# A minibinder against a DUF4123 protein

The starting design is a 65-residue helical minibinder. Its N-terminal loop lies along a strand of the target, a DUF4123 domain-containing protein from Enterobacterales, while its helices cover a largely hydrophobic surface nearby. The structures and binding effects described here are plausible, but all are computed rather than measured.

Target sequence: MNRLNKIDLPTDQKEASALIKEYLFGSVSLFMSEDVTVVRPEFGASCSTYAVIDAMYKPDISIFLDAYDTEWECLWKGESQEHFELFAPYIVKVTPDTQFSEWLLESGWGKEWGIYLRSYLPLSKLTHHLRKFNQIYNEIDERWVMFRYYAPVTVKTFIPFMSASDFAEFTDGITQIISEDPEQRRLLVI

Starting binder sequence: GKRRKFLDIDELPSEEGVQSVLEDLVYYFQQQFPTFDAFLDHYPEVRDHKPELARMLREEWEASQ

Structure prediction before any mutation:
């Protein structure tokens, strides 16, 4: 079964923008393949949209997150956050049709600032989950290294090929992973 | 399996967690910049306003060469 779905974007910018918004904010069950069933955790719950933005690619993202009065958290804690907040990943809940969501898509799409997640979890639960995956074991070097799951290249080249057990562990509570692929003018969806 | 593939950075001792981030950042920056001074020119906030961070990154950059 192929985990990675590649969605070509139309050349018309207005149509492309509409399709992007449909995947980011629309019903999750409508955008999966016909052979994939999405199990919602509770009846009537809405699937939220989150962005994970790498401050390495968008410096001062936390200033914008504060200025737009968003729900957000830094994915690094303690001394790592204190020393490296300038380069840390930030997660933010993205509400459609807000000044923040329009700014994020207008300013950020195509620039590979990070990735998007669809989830029924509230921000605090999703943040707690993602923090468990800050590091991955490098078997070649036999040590723990940072796991940049929020990089579009990682979504394209690593996450789809994880073992069944690792993939299930990582995606627990994550309904979809959505990434831009600007060189190929398409969306990537897991 | 009983072998863990993933770890929160908080599960490492604080100094090891900090070192892990330093190694990751320097590995990435060395792929993008030919010298540490070129890196600092691209990130003037680090050069001008974060002297302890700049020192930590430089030390790791030099150690990894």
């Amino acid at each position: 079964m192929n985990r990675l779905n590649k969605i070509d974007l139309p050349t018309d910018q207005k149509e492309a923008s509409a399709l992007i918004k449909e995947y980011l904010f629309g019903s999750v069950s409508l955008f999966m393949s016909e052979d994939v069933t999405v199990v919602r955790p509770e009846f009537g719950a809405s699937c939220s949209t989150y962005a994970v933005i790498d401050a390495m690619y968008k410096p001062d993202i936390s200033i914008f997150l504060d200025a737009y009065d968003t729900e957000w958290e830094c994915l690094w804690k303690g001394e790592s956050q204190e020393h490296f907040e300038l380069f840390a990943p930030y997660i933010v809940k993205v509400t459609p049709d807000t000044q923040f969501s329009e700014w994020l898509l207008e300013s950020g799409w195509g620039k590979e600032w990070g990735i998007y997640l669809r989830s029924y979890l509230p921000l605090s639960k999703l943040t707690h989950h993602l923090r468990k995956f800050n590091q991955i074991y490098n078997e070649i070097d036999e040590r723990w290294v940072m796991f940049r799951y929020y990089a579009p290249v990682t979504v394209k080249t690593f996450i789809p090929f994880m073992s069944a057990s690792d993939f299930a562990e990582f995606t627990d509570g994550i309904t979809q992973i959505i990434s831009e692929d600007p060189e190929q003018r398409r969306l990537l969806v897991i | 399996g009983k072998r863990r593939k993933f770890l929160d950075i908080d599960e490492l001792p604080s100094e090891e967690g900090v070192q892990s981030v330093l190694e990751d950042l320097v590995y990435y920056f060395q792929q993008q910049f030919p010298t540490f001074d070129a890196f600092l020119d691209h990130y003037p906030e680090v050069r001008d306003h974060k002297p302890e961070l700049a020192r930590m990154l430089r030390e790791e950059w030099e150690a990894s060469q």

The binder's loop makes backbone hydrogen bonds with target Q135 and Y137, and its helices gather around target F84 and F87. Every substitution is in the binder, and each variant is built on the best design so far and compared with it.

## The first helix and the N-terminal loop

Would L22F hurt the binder's grip on the target? Yes, predicted binding is much weaker. Both side chains rest against target F84 from the first helix, but with phenylalanine, binder I9 and V21 lose touch with target M146. The larger ring may disturb how the helix sits.

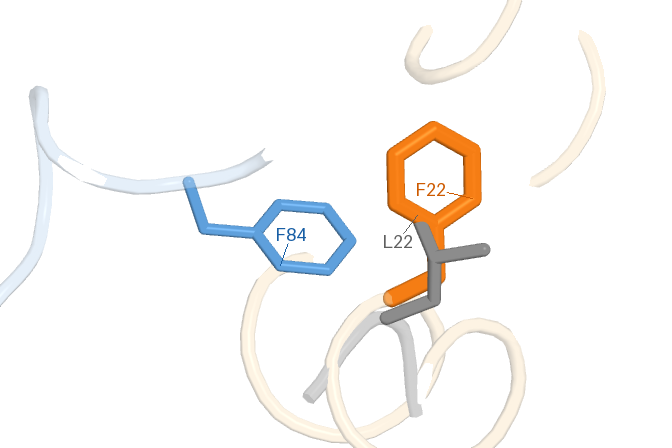
L22F beside target F84, with the old side chain in gray, the new one in orange and target residues in blue. In every panel, a dashed line is a polar contact in that particular model; the discussion ignores those that don't recur across predictions.

Does F29Y weaken the interaction? No, the modelled interaction is essentially unaffected. This first-helix ring still meets target M56 and F87, and its new hydroxyl hydrogen-bonds to the backbone of that methionine. Contacts lost elsewhere, including binder L25 with target F84, may offset the gain.

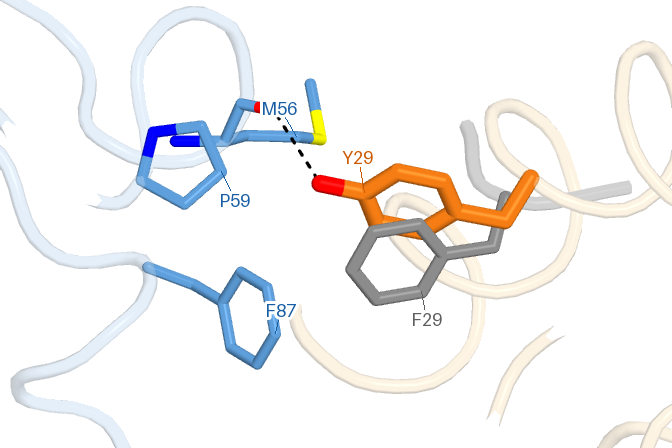
F29Y with target M56, P59 and F87.

How would a binder carrying F6I fare? Likely on par with the best design so far. In the N-terminal loop, F6 nestles among target F133, I136, F147, M162 and D166, whereas isoleucine only grazes target K132. The contacts do not explain why so large a loss is tolerated.

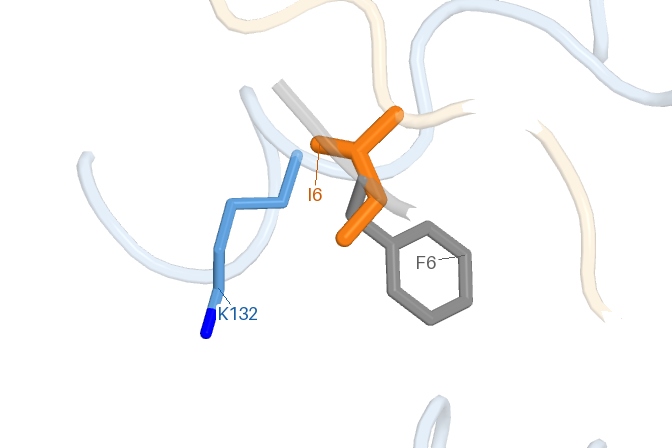
F6I with target K132.

Would F29I loosen the binder's hold? No, predicted binding holds steady. Isoleucine keeps the contact with target M56 and gives up F87, suggesting that position 29 needs no aromatic ring.

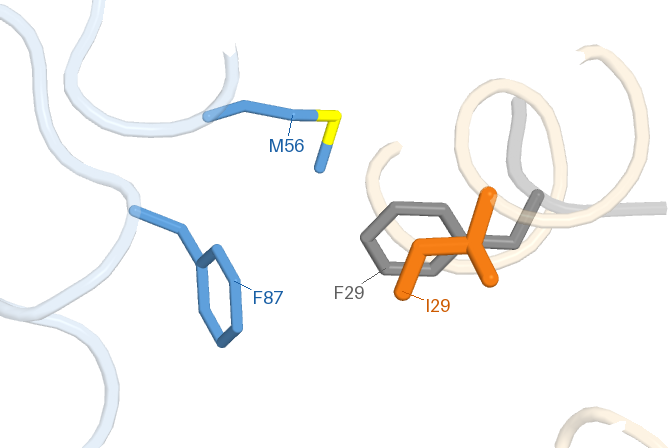
F29I with target M56 and F87.

## The loops and the hydrophobic patch

Do F6A and E45G together weaken the interaction? Yes, it is predicted to weaken. Alanine leaves the loop's hydrophobic contacts behind, and glycine in the third helix loses the contact E45 makes with target L86. Glycine may also destabilize that helix, but neither substitution is tested alone.

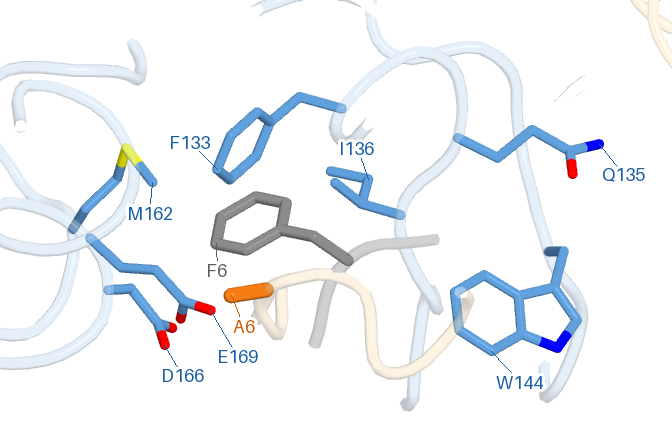
F6A with target residues including F133, I136, M162 and D166.

How would the binder fare with D8K and F39Y? Likely far worse. In the loop, D8 touches target R131 and hydrogen-bonds to N134; lysine instead reaches target K132 and forms a salt bridge with E169. Tyrosine in the second helix firms up a marginal contact with target F87. Meanwhile, binder I9 and V21 lose target M146, so the local gains may come at the cost of the wider fit.

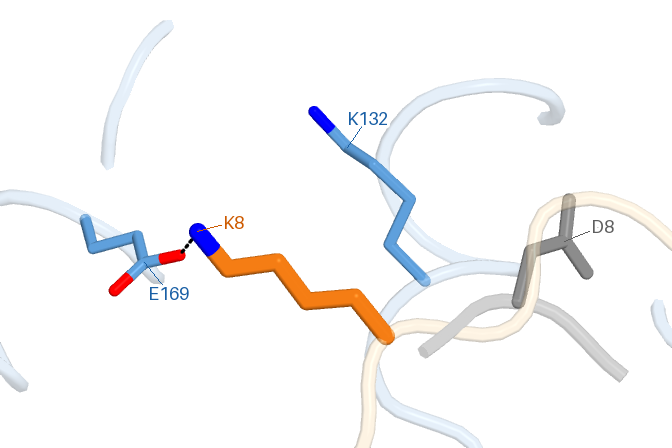
D8K with target K132 and E169.

Would L25V with Y43K hurt the binder's grip? Yes, the expected loss is large. In the first helix, valine keeps target F87 but trades F84 for M56. At loop position 43, lysine only brushes target P59, giving up tyrosine's contact with F87 and its hydrogen bond to the target M56 backbone. Either change could leave this hydrophobic patch poorly covered.

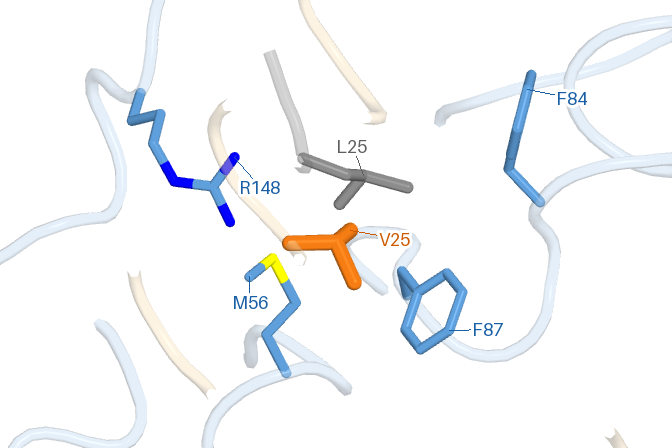
L25V with target M56, F84, F87 and R148.

Does pairing K5G with L57N weaken the interaction? Yes, the prediction is far worse, and the binder cannot be placed reliably. In the loop, K5 makes a backbone hydrogen bond with target Y137 and a salt bridge with E139, while L57 in the fourth helix only skims target F87. Glycine might make the loop too flexible, or asparagine might unsettle the binder's core; the contacts cannot tell these apart.

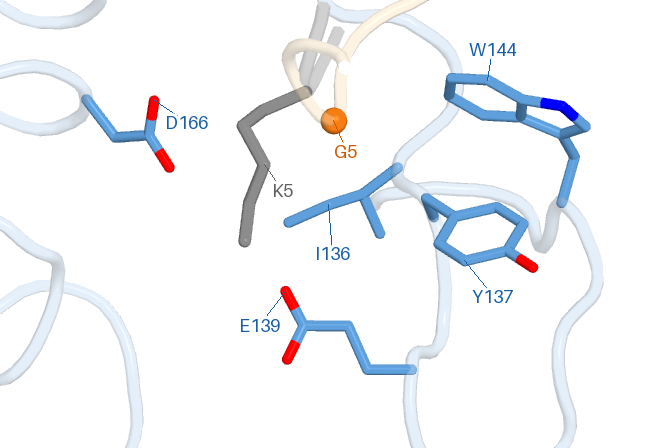
K5G with target I136, Y137, E139, W144 and D166.

How would a binder carrying L25F fare? Likely far worse. The ring keeps leucine's contacts with target F84 and F87 and adds M56, W76 and M146. However, binder I9 loses target M146, and binder D24 loses its salt bridge with target R148. The extra bulk may crowd the interface, so more contacts need not mean a better fit.

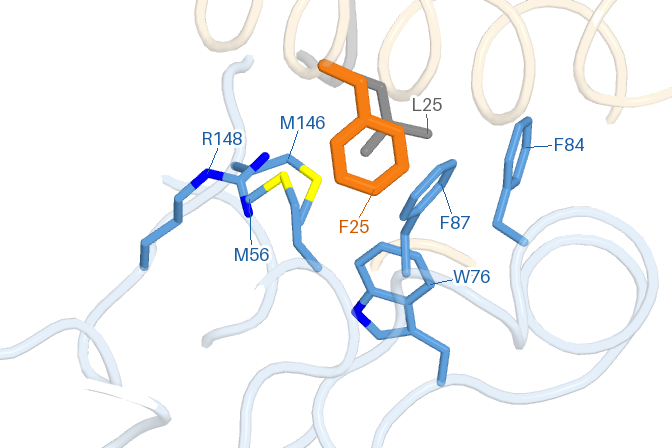
L25F with target residues including W76, F84, F87 and M146.

Would D8E with V46F loosen the binder's hold? Yes, predicted binding falls sharply. Glutamate keeps the loop's charge but loses target R131 and N134, only grazing K132. Phenylalanine in the third helix adds target L86 to valine's contact with F87. Both variants that replace D8 lose its hydrogen bond, which may matter, though both also enlarge a side chain beside target F87.

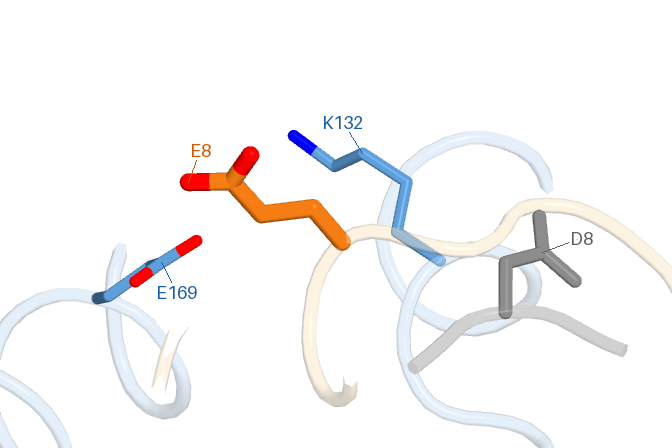
D8E with target K132 and E169.

## Along the first helix and its neighbours

Does S20D weaken the interaction? Yes, the modelled interaction is weaker. Serine in the first helix hydrogen-bonds to target Q135, which aspartate scarcely reaches, and binder V21 loses target M146. A small, neutral hydroxyl seems to suit this spot better than a charge.

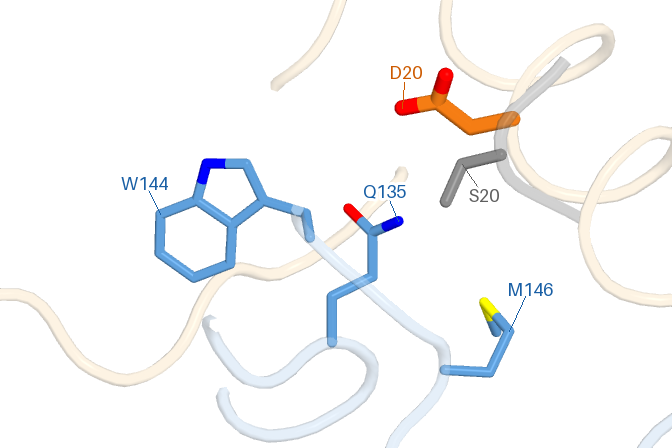
S20D with target Q135, W144 and M146.

How would the binder fare with V18Y? Likely worse. Valine, early in the first helix, lies against target E79, H83 and F84. Tyrosine gains a hydrogen bond to H83 but loses E79, and the binder's own M56 loses touch with target H83. The large ring may displace packing that valine allows.

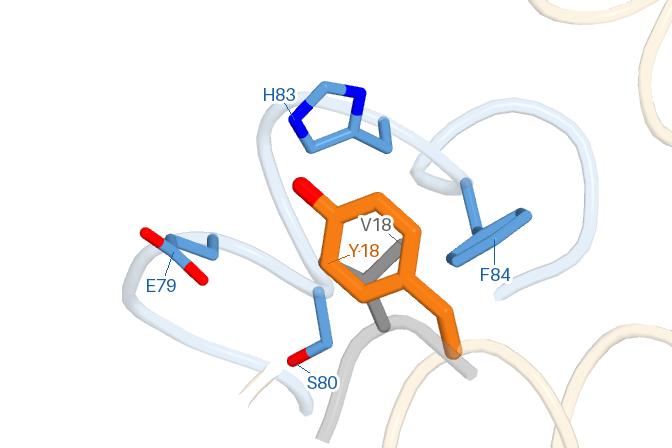
V18Y with target E79, S80, H83 and F84.

Would D24A hurt the binder's grip? No, it is predicted to improve it, and this variant becomes the best design so far. Aspartate in the first helix lies against target M146 and forms a salt bridge with R148. Alanine gives up both and touches target V145, while binder L7 and S20 gain contacts with target Q135. Partly burying the charge may have cost more than the salt bridge returned, and alanine also favors a helix.

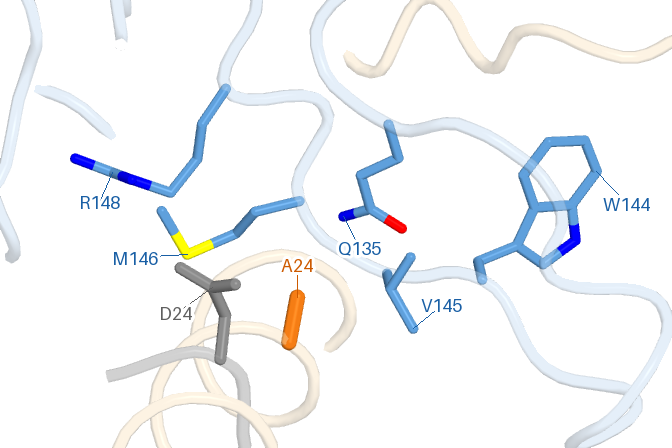
D24A with target Q135, W144, V145, M146 and R148.

On the design now carrying A24, do Y27F and L53N weaken the interaction? Yes, predicted binding drops. Phenylalanine in the first helix still touches target R143 and V145 but cannot make tyrosine's hydrogen bond to D141. In the fourth helix, asparagine swaps leucine's contacts with target F84 and F87 for a hydrogen bond to the H83 backbone. Either loss could be responsible.

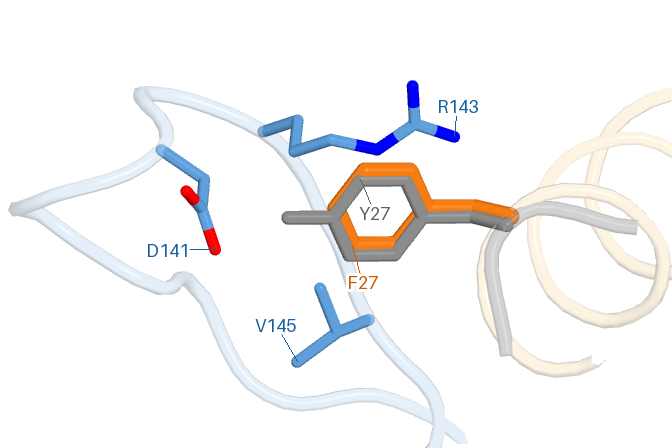
Y27F with target D141, R143 and V145.

How would a binder carrying A24K and Y43F fare? Likely worse than the alanine design. Lysine keeps target V145, reaches W144 and hydrogen-bonds to Q135, while binder S20 loses its backbone hydrogen bond to that glutamine. At loop position 43, phenylalanine keeps target F87 and adds M56. A long, charged side chain may fit poorly at position 24, but the missing hydroxyl at 43 could also contribute.

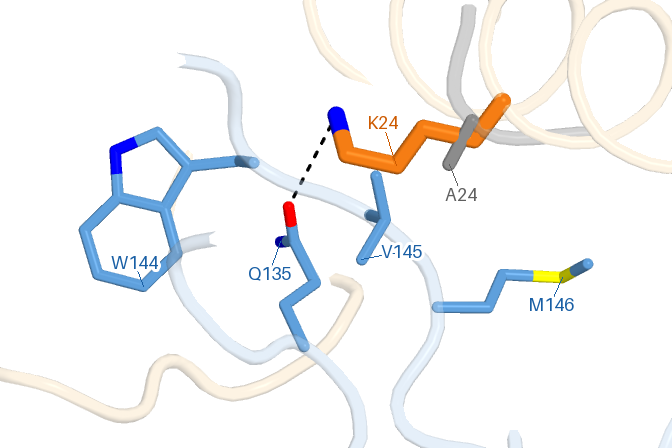
A24K with target Q135, W144, V145 and M146.

Would S14D with E45K loosen the binder's hold? No, predicted binding improves, and both substitutions are kept. Near the start of the first helix, aspartate replaces serine's hydrogen bond to target E79 with a close approach of like charges. In the third helix, lysine keeps the contact with target L86 and adds a salt bridge with D60. That bridge is a plausible source of the gain, though aspartate can also stabilize the start of a helix, and no variant separates the two.

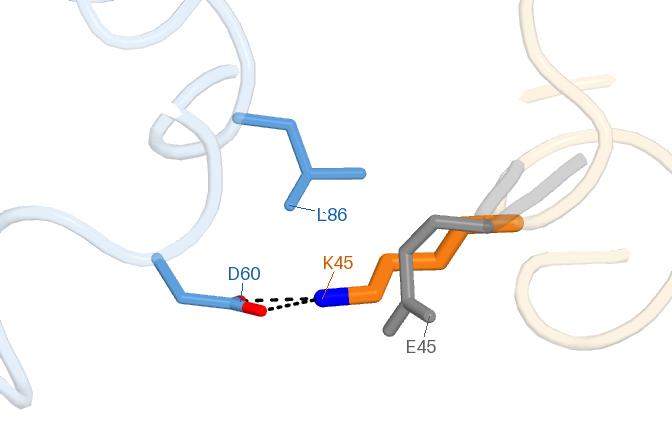
E45K with target D60 and L86.

## The whole interface

The best design overall carries S14D, D24A and E45K. It is predicted to bind far better than the starting design, with a confidently modelled interface.

Final binder sequence: GKRRKFLDIDELPDEEGVQSVLEALVYYFQQQFPTFDAFLDHYPKVRDHKPELARMLREEWEASQ

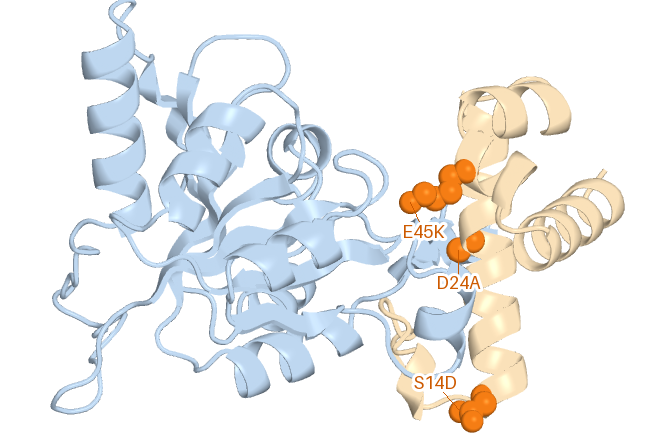
The final complex, with the target in pale blue, the binder in pale orange and the side chains that differ from the start as orange spheres.

What does this target want from a binder? The predictions favor a closely fitted hydrophobic face over target F84 and F87, supplied by binder V18, V21, L22, L25, Y43, V46 and L53. Aromatic replacements at 18, 22 and 25 each lower predicted binding, whereas position 29 accepts phenylalanine, tyrosine or isoleucine. The binder's N-terminal loop pairs with the backbone around target Q135 and Y137, and position 6 tolerates isoleucine as well as phenylalanine.

Beside target Q135 and V145, the predictions favor small, uncharged side chains: serine at 20 and alanine at 24. Paired substitutions give more tentative support to keeping binder K5, D8, Y27 and L57, and to a lysine at 45 facing target D60. The changes to avoid appear to be extra bulk in the tightly packed face, polar replacements for its hydrophobic residues, and charge at 20 or 24.